User: An arginine on one of the target's strands offers a positive charge in the middle of the site, with helices nearby. The target is an Mrr domain-containing type IV restriction endonuclease from Geobacillus, possibly a single domain, and the binder is a nanobody.

Target sequence: MEFEQLVYLYLKSTGWQPIKTPEAKDGGVDIVVTNKADGLKIAVQVKHYYRSKSQVTVKDIRELDSAKKNHGCIGTWFITSGTFTNAALVEADMRKMRTSDITYVETKILPWREHQARKHQKSHS

Starting nanobody: QVQLVESGGGSVQAGGSLRLSCVASGDISKFKTMGWFRQAPGKEREGVAALNRRTGYTYYADSVKGRFTVSLDNAKNTVYLQMNSLKPEDTALYYCAAGADSVSYFGTADDWDYWGQGTQVTVSA

Backbone model:
Amino acid sequence: MEFEQLVYLYLKSTGWQPIKTPEAKDGGVDIVVTNKADGLKIAVQVKHYYRSKSQVTVKDIRELDSAKKNHGCIGTWFITSGTFTNAALVEADMRKMRTSDITYVETKILPWREHQARKHQKSHS
Amino acid sequence: QVQLVESGGGSVQAGGSLRLSCVASGDISKFKTMGWFRQAPGKEREGVAALNRRTGYTYYADSVKGRFTVSLDNAKNTVYLQMNSLKPEDTALYYCAAGADSVSYFGTADDWDYWGQGTQVTVSA
């Protein structure tokens, strides 16, 4: 399963109302979600860097931030199966961008996937 | 294992101030963010204020901006919520929370991994 598809399904199952963006000419936003707390739209970028030496950089943060308004979004959320450089984390906080790295994937997304797999084995009530 | 213990709740007249404290113990390396949620009777739990422990950035709900200040004492692993200019609508059970993710917006309770038992704040007219 593609990492982006896994993230989409997680967001859908957990109430974020995700909509995949088309392969538009202005890339950099993979998913648009609705913030559960205030109803505002959030532009989500997903990068699969599992076991890669590549990290999310300041350039990547700036690209997502610049792309958000093309999708009618006020918020931004960068999700990776890898890590962010320290400079990227500082930049993201300055821009009020949510960042989720491999720790989030391992503690939230993968346990959710395992739970979904158990539900599909047998009746769960 | 992380334990969060709140204190500092109480009753105050409108316009008054209170300072809440939350002491974290255990393996604090597991979380990036500490913050405060509140729940009034008959309402859902809502985010109030949060602090990214790595970068020092703070976040506030619009309803408390300019009145509430979140801060961290790293030496004591204690996060504080200074609440000034209190209003009757601030009456709620206040929870300390900690999570692995950054929180430029609060998301839902599912995004937070550890919770205190809560401390009551009551603001009379």
């Amino acid at each position: 399963m593609e990492f982006e598809q896994l993230v989409y399904l997680y967001l859908k199952s957990t109430g974020w109302q995700p909509i995949k963006t088309p392969e538009a000419k202005d890339g950099g936003v993979d998913i648009v979600v609705t913030n559960k707390a205030d109803g505002l739209k959030i532009a989500v970028q997903v990068k699969h860097y599992y076991r890669s030496k590549s990290q999310v950089t300041v350039k990547d943060i700036r690209e997502l931030d610049s792309a958000k308004k093309n999708h009618g979004c006020i918020g931004t959320w960068f999700i990776t199966s890898g890590t962010f450089t320290n400079a990227a984390l500082v930049e993201a906080d300055m821009r009020k961008m949510r960042t989720s790295d491999i720790t989030y994937v391992e503690t939230k997304i993968l346990p959710w996937r395992e739970h979904q797999a158990r539900k599909h084995q047998k009746s769960h009530s | 294992q992380v334990q969060l213990v709140e204190s500092g709740g109480g009753s105050v007249q409108a316009g008054g101030s209170l300072r809440l404290s939350c002491v974290a113990s255990g393996d604090i390396s597991k979380f990036k963010t500490m913050g405060w949620f509140r729940q009034a009777p008959g309402k859902e739990r809502e985010g109030v204020a949060a602090l990214n422990r790595r970068t020092g950035y703070t976040y506030y709900a619009d309803s408390v901006k300019g009145r509430f200040t979140v801060s961290l004492d790293n030496a004591k692993n204690t996060v504080y919520l200074q609440m000034n200019s209190l209003k009757p609508e601030d009456t709620a059970l206040y929870y300390c929370a900690a999570g692995a993710d950054s929180v430029s917006y609060f998301g839902t309770a599912d995004d937070w991994d550890y919770w205190g038992q809560g401390t009551q704040v009551t603001v009379s007219a």

How do they meet?

Expert: Every structure and outcome here is computed, with nothing measured. Numbering is sequential, without an antibody scheme. In the binder's CDR3, Asp101 and Asp111 form salt bridges with that arginine, target Arg98, while Asp113 pairs with target Lys108. CDR2 lies against the target helix bearing Leu89 and Asp93. Each round makes substitutions in the reference, the best binder so far.

User: Should Tyr59 to Arg, Tyr105 to Asn and Thr108 to Glu be avoided?

Expert: Not necessarily; the set is predicted to be neutral, so the reference stays. Binder Asn105 still touches target Arg98 but loses the tyrosine's contact with target Ile42 and its hydrogen bond to target Thr76's backbone. Binder Arg59 and Glu108 only graze the target.

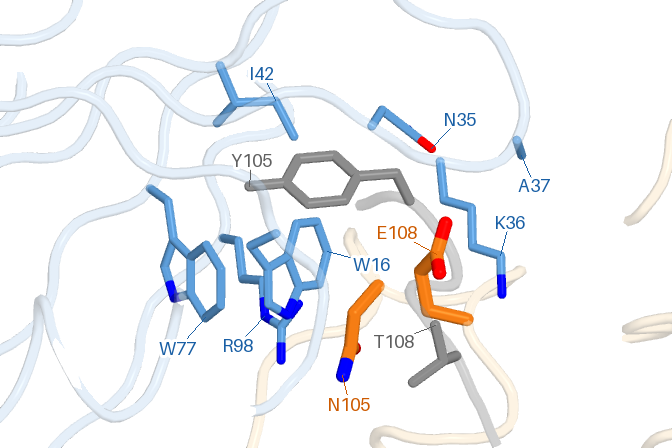
Tyr105 to Asn and Thr108 to Glu near target Asn35, Ile42 and Arg98, with old side chains gray, new ones orange and target residues blue. The close-ups each come from a single predicted structure, whose polar contacts are dashed; the description keeps to bonds found in a majority of the models.

User: Does Asp101 to Asn with Asp111 to Tyr outperform the reference?

Expert: No, it is predicted to underperform, with no reliable pose. Both binder acids paired with target Arg98, and neutral replacements cannot, which may explain the loss.

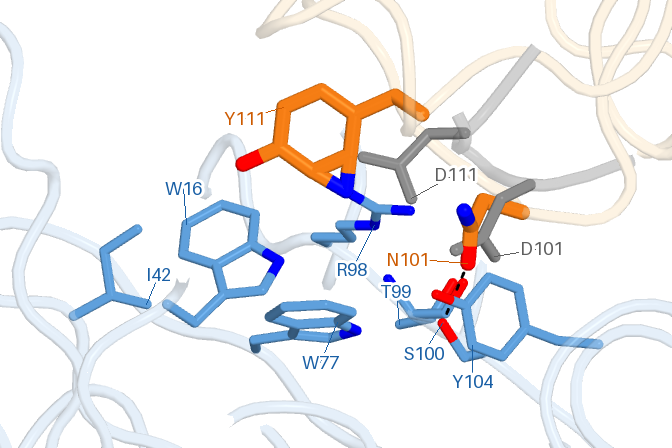
Asp101 to Asn and Asp111 to Tyr near target Arg98 and Ser100.

User: What is your verdict on Asp101 to Glu with Asp111 to Leu: help, hindrance or neither?

Expert: A predicted hindrance, and the pose is uncertain. Glutamate keeps the charge, but leucine cannot form binder Asp111's salt bridge. Their effects cannot be separated here.

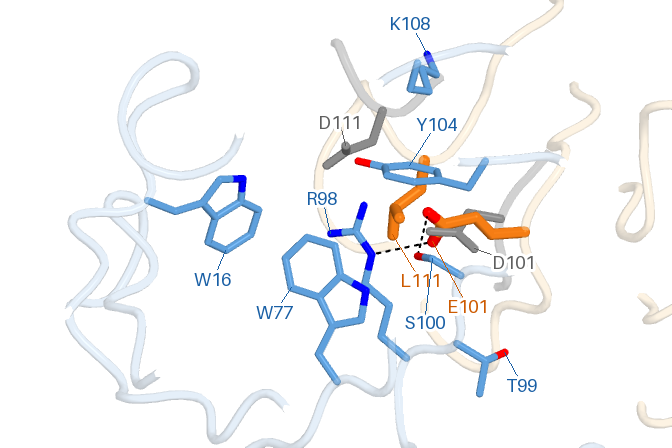
Asp101 to Glu and Asp111 to Leu near target Trp16 and Arg98.

User: How does Tyr57 to Ile with Tyr105 to Thr stack up?

Expert: Behind the reference in predicted binding, without a trustworthy pose. Binder Tyr57 rested on target Asp93, and binder Tyr105 on target Ile42 and Arg98. These smaller, branched side chains may fit those surfaces poorly.

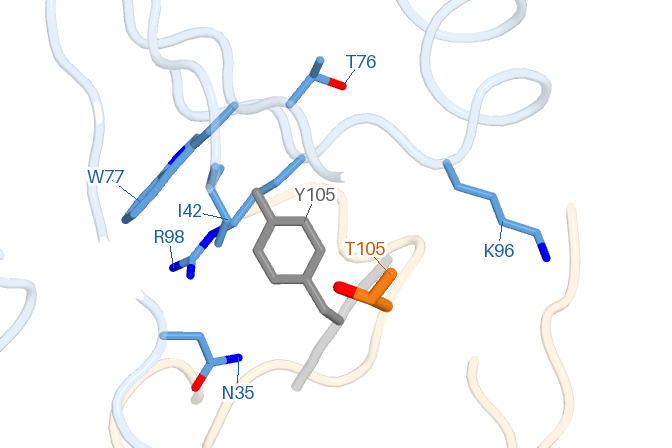
Tyr105 to Thr near target Ile42, Thr76 and Arg98.

User: Tell me whether Arg54 to Val with Tyr57 to Asn affects binding.

Expert: It doesn't appear to in the predictions. Binder Val54 leans on target Leu89 as the arginine did, so that contact seems not to need a charge. Binder Asn57 gains a hydrogen bond to target Asp93 while binder Asn52 loses one, perhaps an even trade.

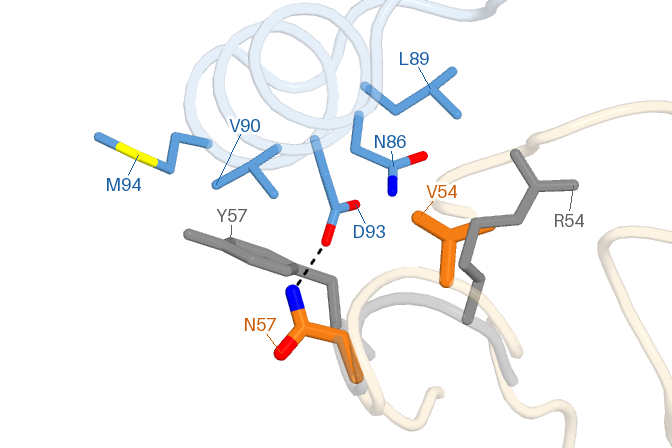
Arg54 to Val and Tyr57 to Asn near target Leu89 and Asp93.

User: How should Asp101 to Arg with Asp111 to Phe be ranked?

Expert: Below the reference in predicted binding, with no dependable placement. Both acids facing target Arg98 are gone, and the new arginine could repel it.

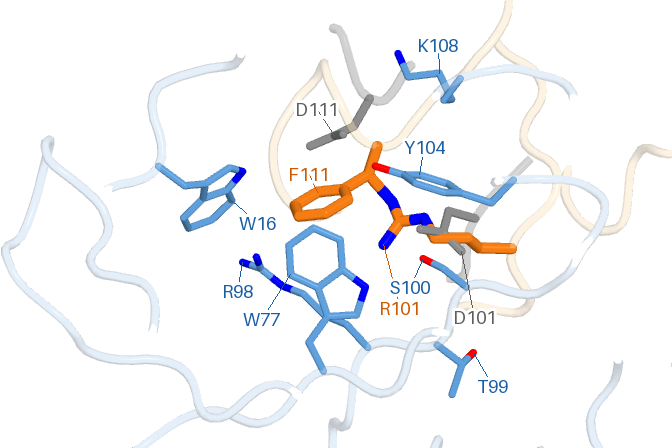
Asp101 to Arg and Asp111 to Phe near target Arg98 and Tyr104.

User: Should Tyr59 to Pro, Ser104 to Asn and Trp112 to Ile be avoided?

Expert: As a set, yes: predicted binding drops and the pose is unresolved. Binder Ser104 touched target Lys96 and hydrogen-bonded to target Arg98's backbone. The other two made little contact, but proline or the loss of tryptophan could disturb the nanobody's own shape.

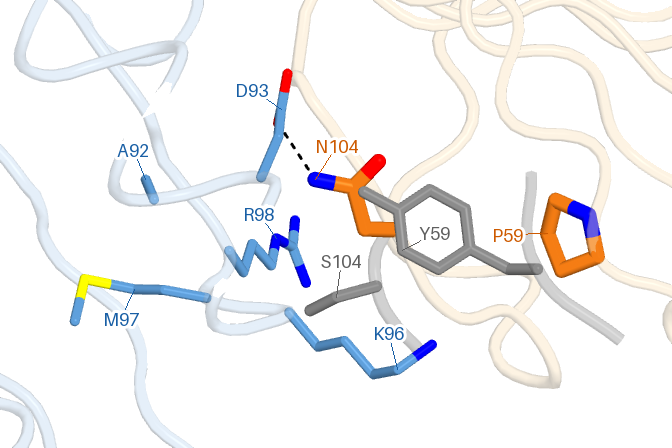
Ser104 to Asn and Tyr59 to Pro near target Asp93 and Lys96.

User: Does combining Tyr57 to Glu, Ser104 to Asp and Tyr105 to Ala outperform the reference?

Expert: No, it is expected to underperform, and its placement is doubtful. Binder Glu57 brings negative charge to a position beside target Asp93, and alanine removes binder Tyr105's ring. Either could hurt, as could the acid replacing binder Ser104.

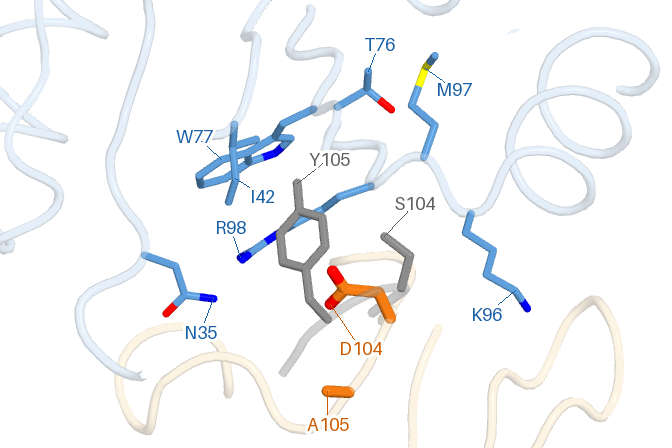
Ser104 to Asp and Tyr105 to Ala near target Ile42, Lys96 and Arg98.

User: Is Arg54 to Gln with Thr108 to Arg a help, a hindrance or neither?

Expert: A large predicted help, and this becomes the reference. Binder Thr108 only touched target Lys36, whereas the longer arginine lies against target Trp16 and hydrogen-bonds to target Thr14's backbone. Arginine's flat, charged tip suits both aromatic rings and carbonyls. Binder Gln54 keeps the contact with target Leu89, and binder Lys32 and Ala100 now meet target Thr103 and Tyr104. Neither substitution can take sole credit.

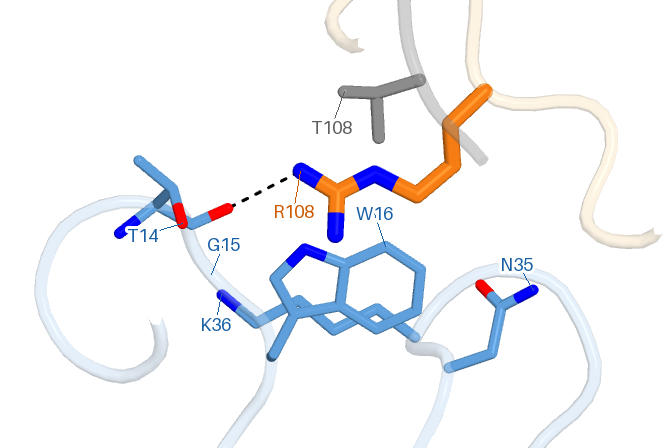
Thr108 to Arg near target Thr14, Trp16 and Lys36.

User: How does Lys32 to Arg with Ala100 to Val stack up?

Expert: Ahead in predicted binding, so both carry forward into the reference. In CDR1, binder Arg32 keeps the lysine's salt bridge with target Asp101 and adds a hydrogen bond to target Thr103. Binder Val100 covers target Tyr104 and Thr107, as alanine did, and also reaches target Lys108. A fuller fit along this helix plausibly outweighs binder Asp110's lost backbone hydrogen bond.

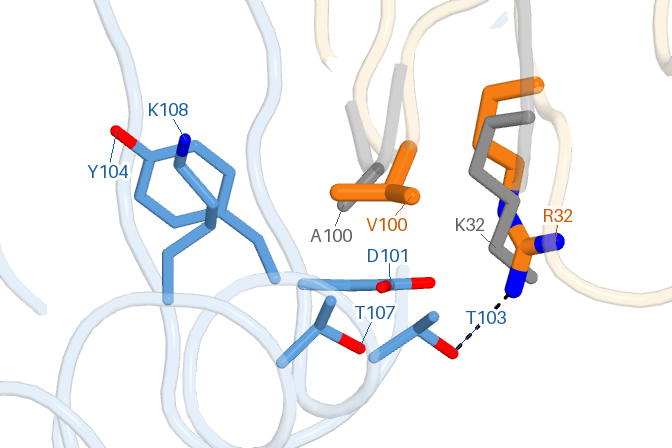
Ala100 to Val and Lys32 to Arg near target Asp101, Thr103 and Tyr104.

User: Tell me whether Tyr59 to Phe, Ser104 to Ala and Tyr105 to Phe affect binding.

Expert: They don't appear to, as modelled. Each removes a hydroxyl. Binder residue 59, by now hydrogen-bonded to target Asp93, merely rests against it. Binder Ala104 only brushes target Arg98, and binder Phe105 leaves target Lys96. These hydroxyls seem dispensable here.

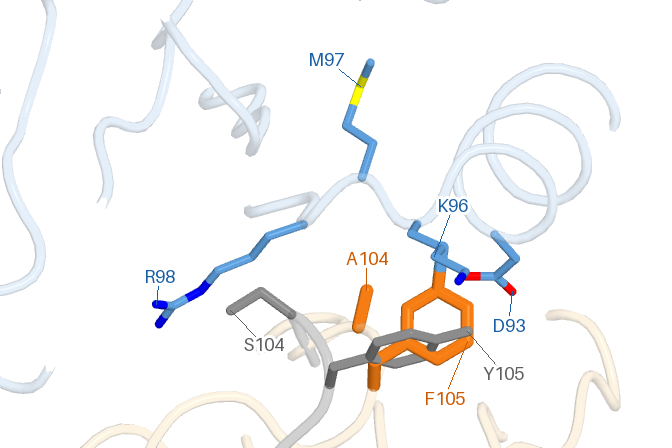
Ser104 to Ala and Tyr105 to Phe near target Lys96 and Arg98.

User: How should Asp101 to Tyr with Arg108 to Met be ranked?

Expert: Far below the reference in predicted binding. Binder Tyr101 still touches target Arg98 and Tyr104, but loses the salt bridge and the hydrogen bond to target Ser100. Binder Met108 leaves target Thr14 and Trp16 for Ala37. Bulk apparently cannot replace those polar links.

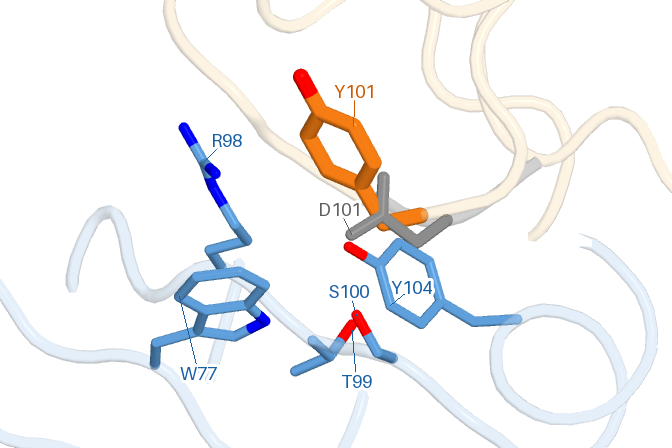
Asp101 to Tyr near target Arg98, Ser100 and Tyr104.

User: Should Asn52 to Asp with Asp111 to Tyr be avoided?

Expert: Yes, predicted binding drops. Binder Asp52 puts a like charge beside target Asp93, where asparagine offered a hydrogen bond. Binder Tyr111 trades the salt bridge with target Arg98 for a hydrogen bond to target Asn35. Binder Arg108 also shifts from target Trp16 to Asp38.

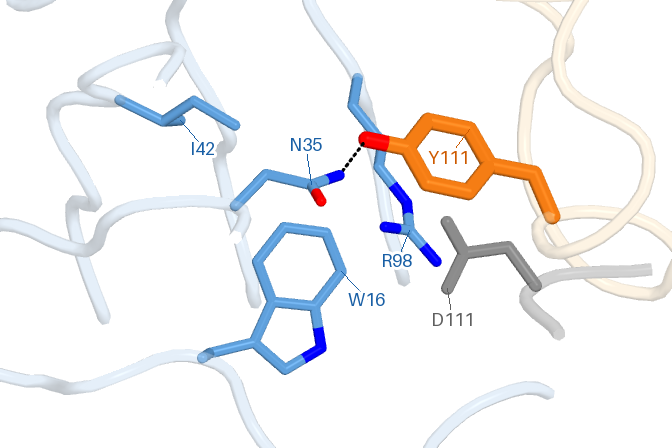
Asp111 to Tyr near target Trp16, Asn35 and Arg98.

User: Does Arg32 to Gln with Arg108 to Tyr outperform the reference?

Expert: No, they are predicted to perform alike. Binder Gln32 loses the links to target Asp101 and Thr103. Binder Tyr108 gives up target Thr14 and Trp16 but settles against target Asn35, Ala37 and Asp38, hydrogen-bonding to the last, which may compensate.

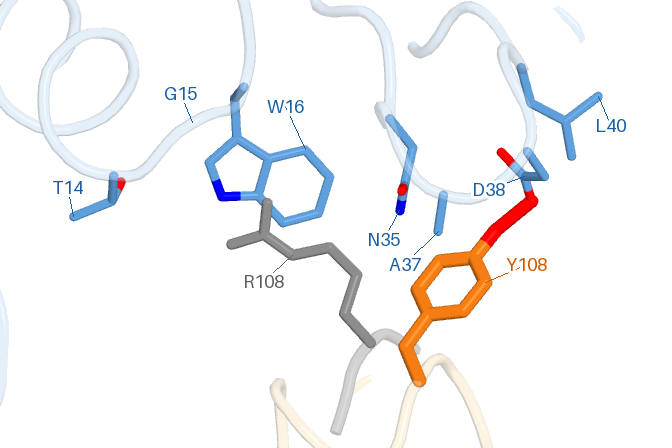
Arg108 to Tyr near target Asn35, Ala37 and Asp38.

User: What is your verdict on Asn52 to Asp with Val100 to Ser?

Expert: Neither help nor hindrance, by prediction. Binder Asp52 again sits near target Asp93, and binder Ser100 keeps only target Thr107 of valine's contacts. The contacts don't explain this tolerance. It does hint that losing binder Asp111 was the costlier change when paired with Asn52 to Asp.

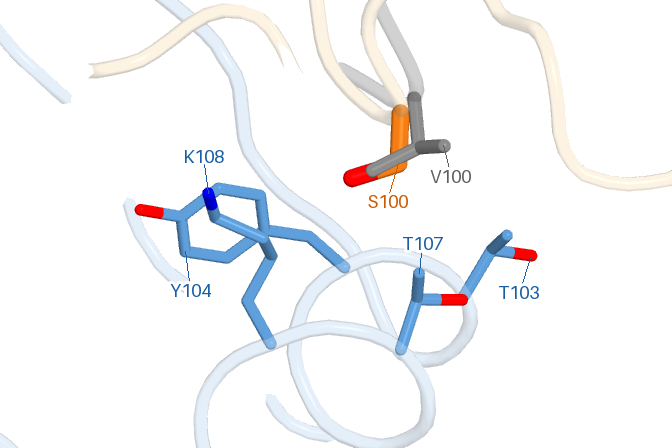
Val100 to Ser near target Tyr104, Thr107 and Lys108.

User: How does Tyr59 to Glu with Asp101 to Tyr stack up?

Expert: Far behind in predicted binding. Binder Glu59 swaps a hydrogen bond to target Asp93 for a salt bridge with target Lys96, but binder Tyr101 again forfeits the polar links to target Arg98 and Ser100. Two large losses share this tyrosine, making it the likely cause.

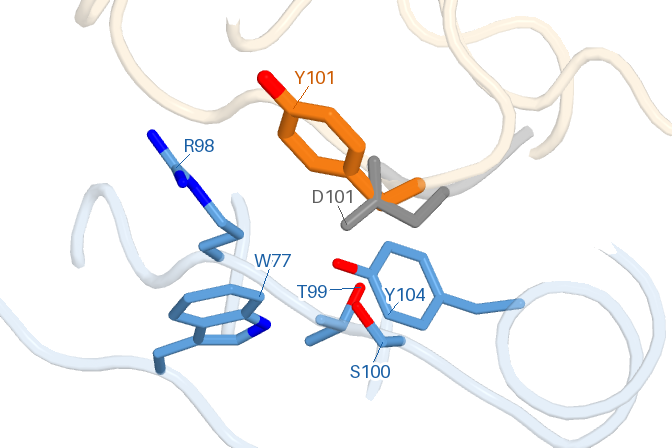
Asp101 to Tyr beside target Arg98 and Ser100.

User: Tell me whether Tyr105 to Glu with Arg108 to Phe affects binding.

Expert: It seems to: predicted binding weakens sharply. Binder Glu105 still touches target Lys96, but binder Phe108 finds no lasting partner, and binder Val100 and Asp113 lose some contact with the target helix. Unlike arginine or tyrosine, phenylalanine has no hydrogen-bonding tip, which may contribute.

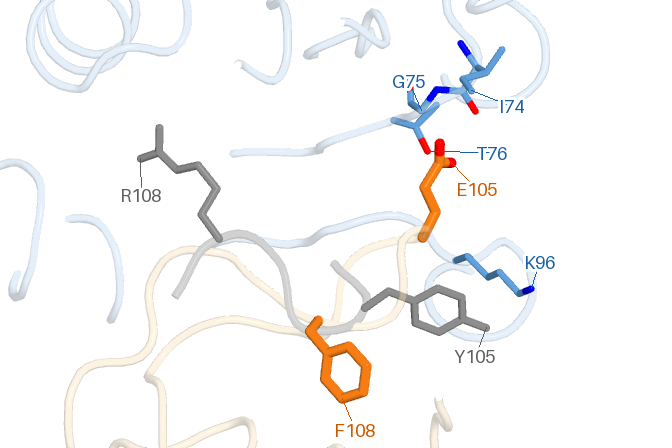
Arg108 to Phe and Tyr105 to Glu, with target Thr76 and Lys96 drawn and the old binder laid onto the new pose.

User: How should the variant with Tyr57 to Ser, Asp101 to Glu and Val103 to Leu be ranked?

Expert: Above the reference in predicted binding, so all three are kept and share the credit. Binder Glu101 preserves the links to target Arg98 and Ser100, and binder Leu103 reaches target Arg98, which valine did not. Binder Ser57, replacing a ring contact, hydrogen-bonds to target Asp93, as does binder Ser104, while binder Asn52 and Tyr59 let go. Glutamate's earlier loss may therefore reflect the accompanying removal of binder Asp111, though the background also differed.

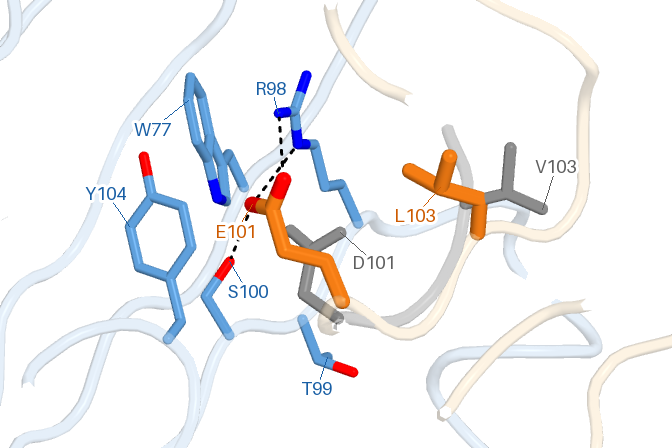
Asp101 to Glu and Val103 to Leu near target Arg98, Ser100 and Tyr104.

User: Which design is best overall?

Expert: This last one, predicted to bind far better than the start, with a confidently modelled interface. It carries Lys32 to Arg, Arg54 to Gln, Tyr57 to Ser, Ala100 to Val, Asp101 to Glu, Val103 to Leu and Thr108 to Arg.

Final sequence: QVQLVESGGGSVQAGGSLRLSCVASGDISKFRTMGWFRQAPGKEREGVAALNRQTGSTYYADSVKGRFTVSLDNAKNTVYLQMNSLKPEDTALYYCAAGVESLSYFGRADDWDYWGQGTQVTVSA

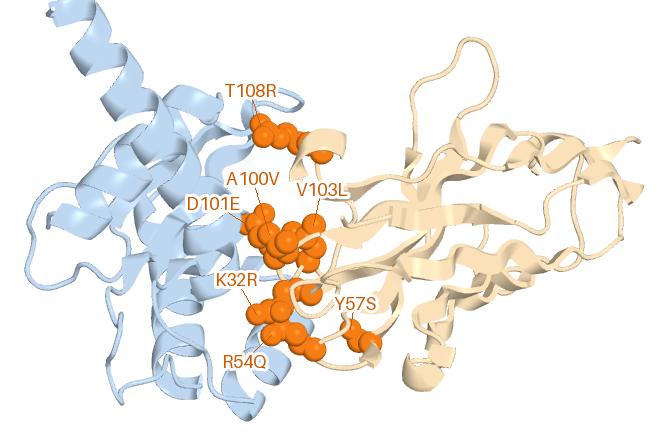
The final complex, with the target pale blue, the binder pale orange and side chains that differ from the start as orange spheres.

User: What does this target want from a binder?

Expert: The predictions chiefly favor acids at binder positions 101 and 111 around target Arg98, with leucine at binder position 103 alongside. Every variant lacking either acid falls behind, though always with other substitutions present.

They also favor hydrogen-bond donors facing target Asp93, such as binder Thr55, Ser57 and Ser104, and a side chain at binder position 54 that covers target Leu89. Binder Arg32 suits target Asp101 and Thr103, and binder Val100 and Asp113 suit the helix bearing target Tyr104 and Lys108, although replacing Arg32 or Val100 can be tolerated. At binder position 108, a long side chain with a polar tip looks preferable, though arginine's contacts there are not among those holding the final interface.

The predictions argue against neutral or positive replacements for the two acids, especially tyrosine at binder position 101, and, less surely, against methionine or phenylalanine at binder position 108.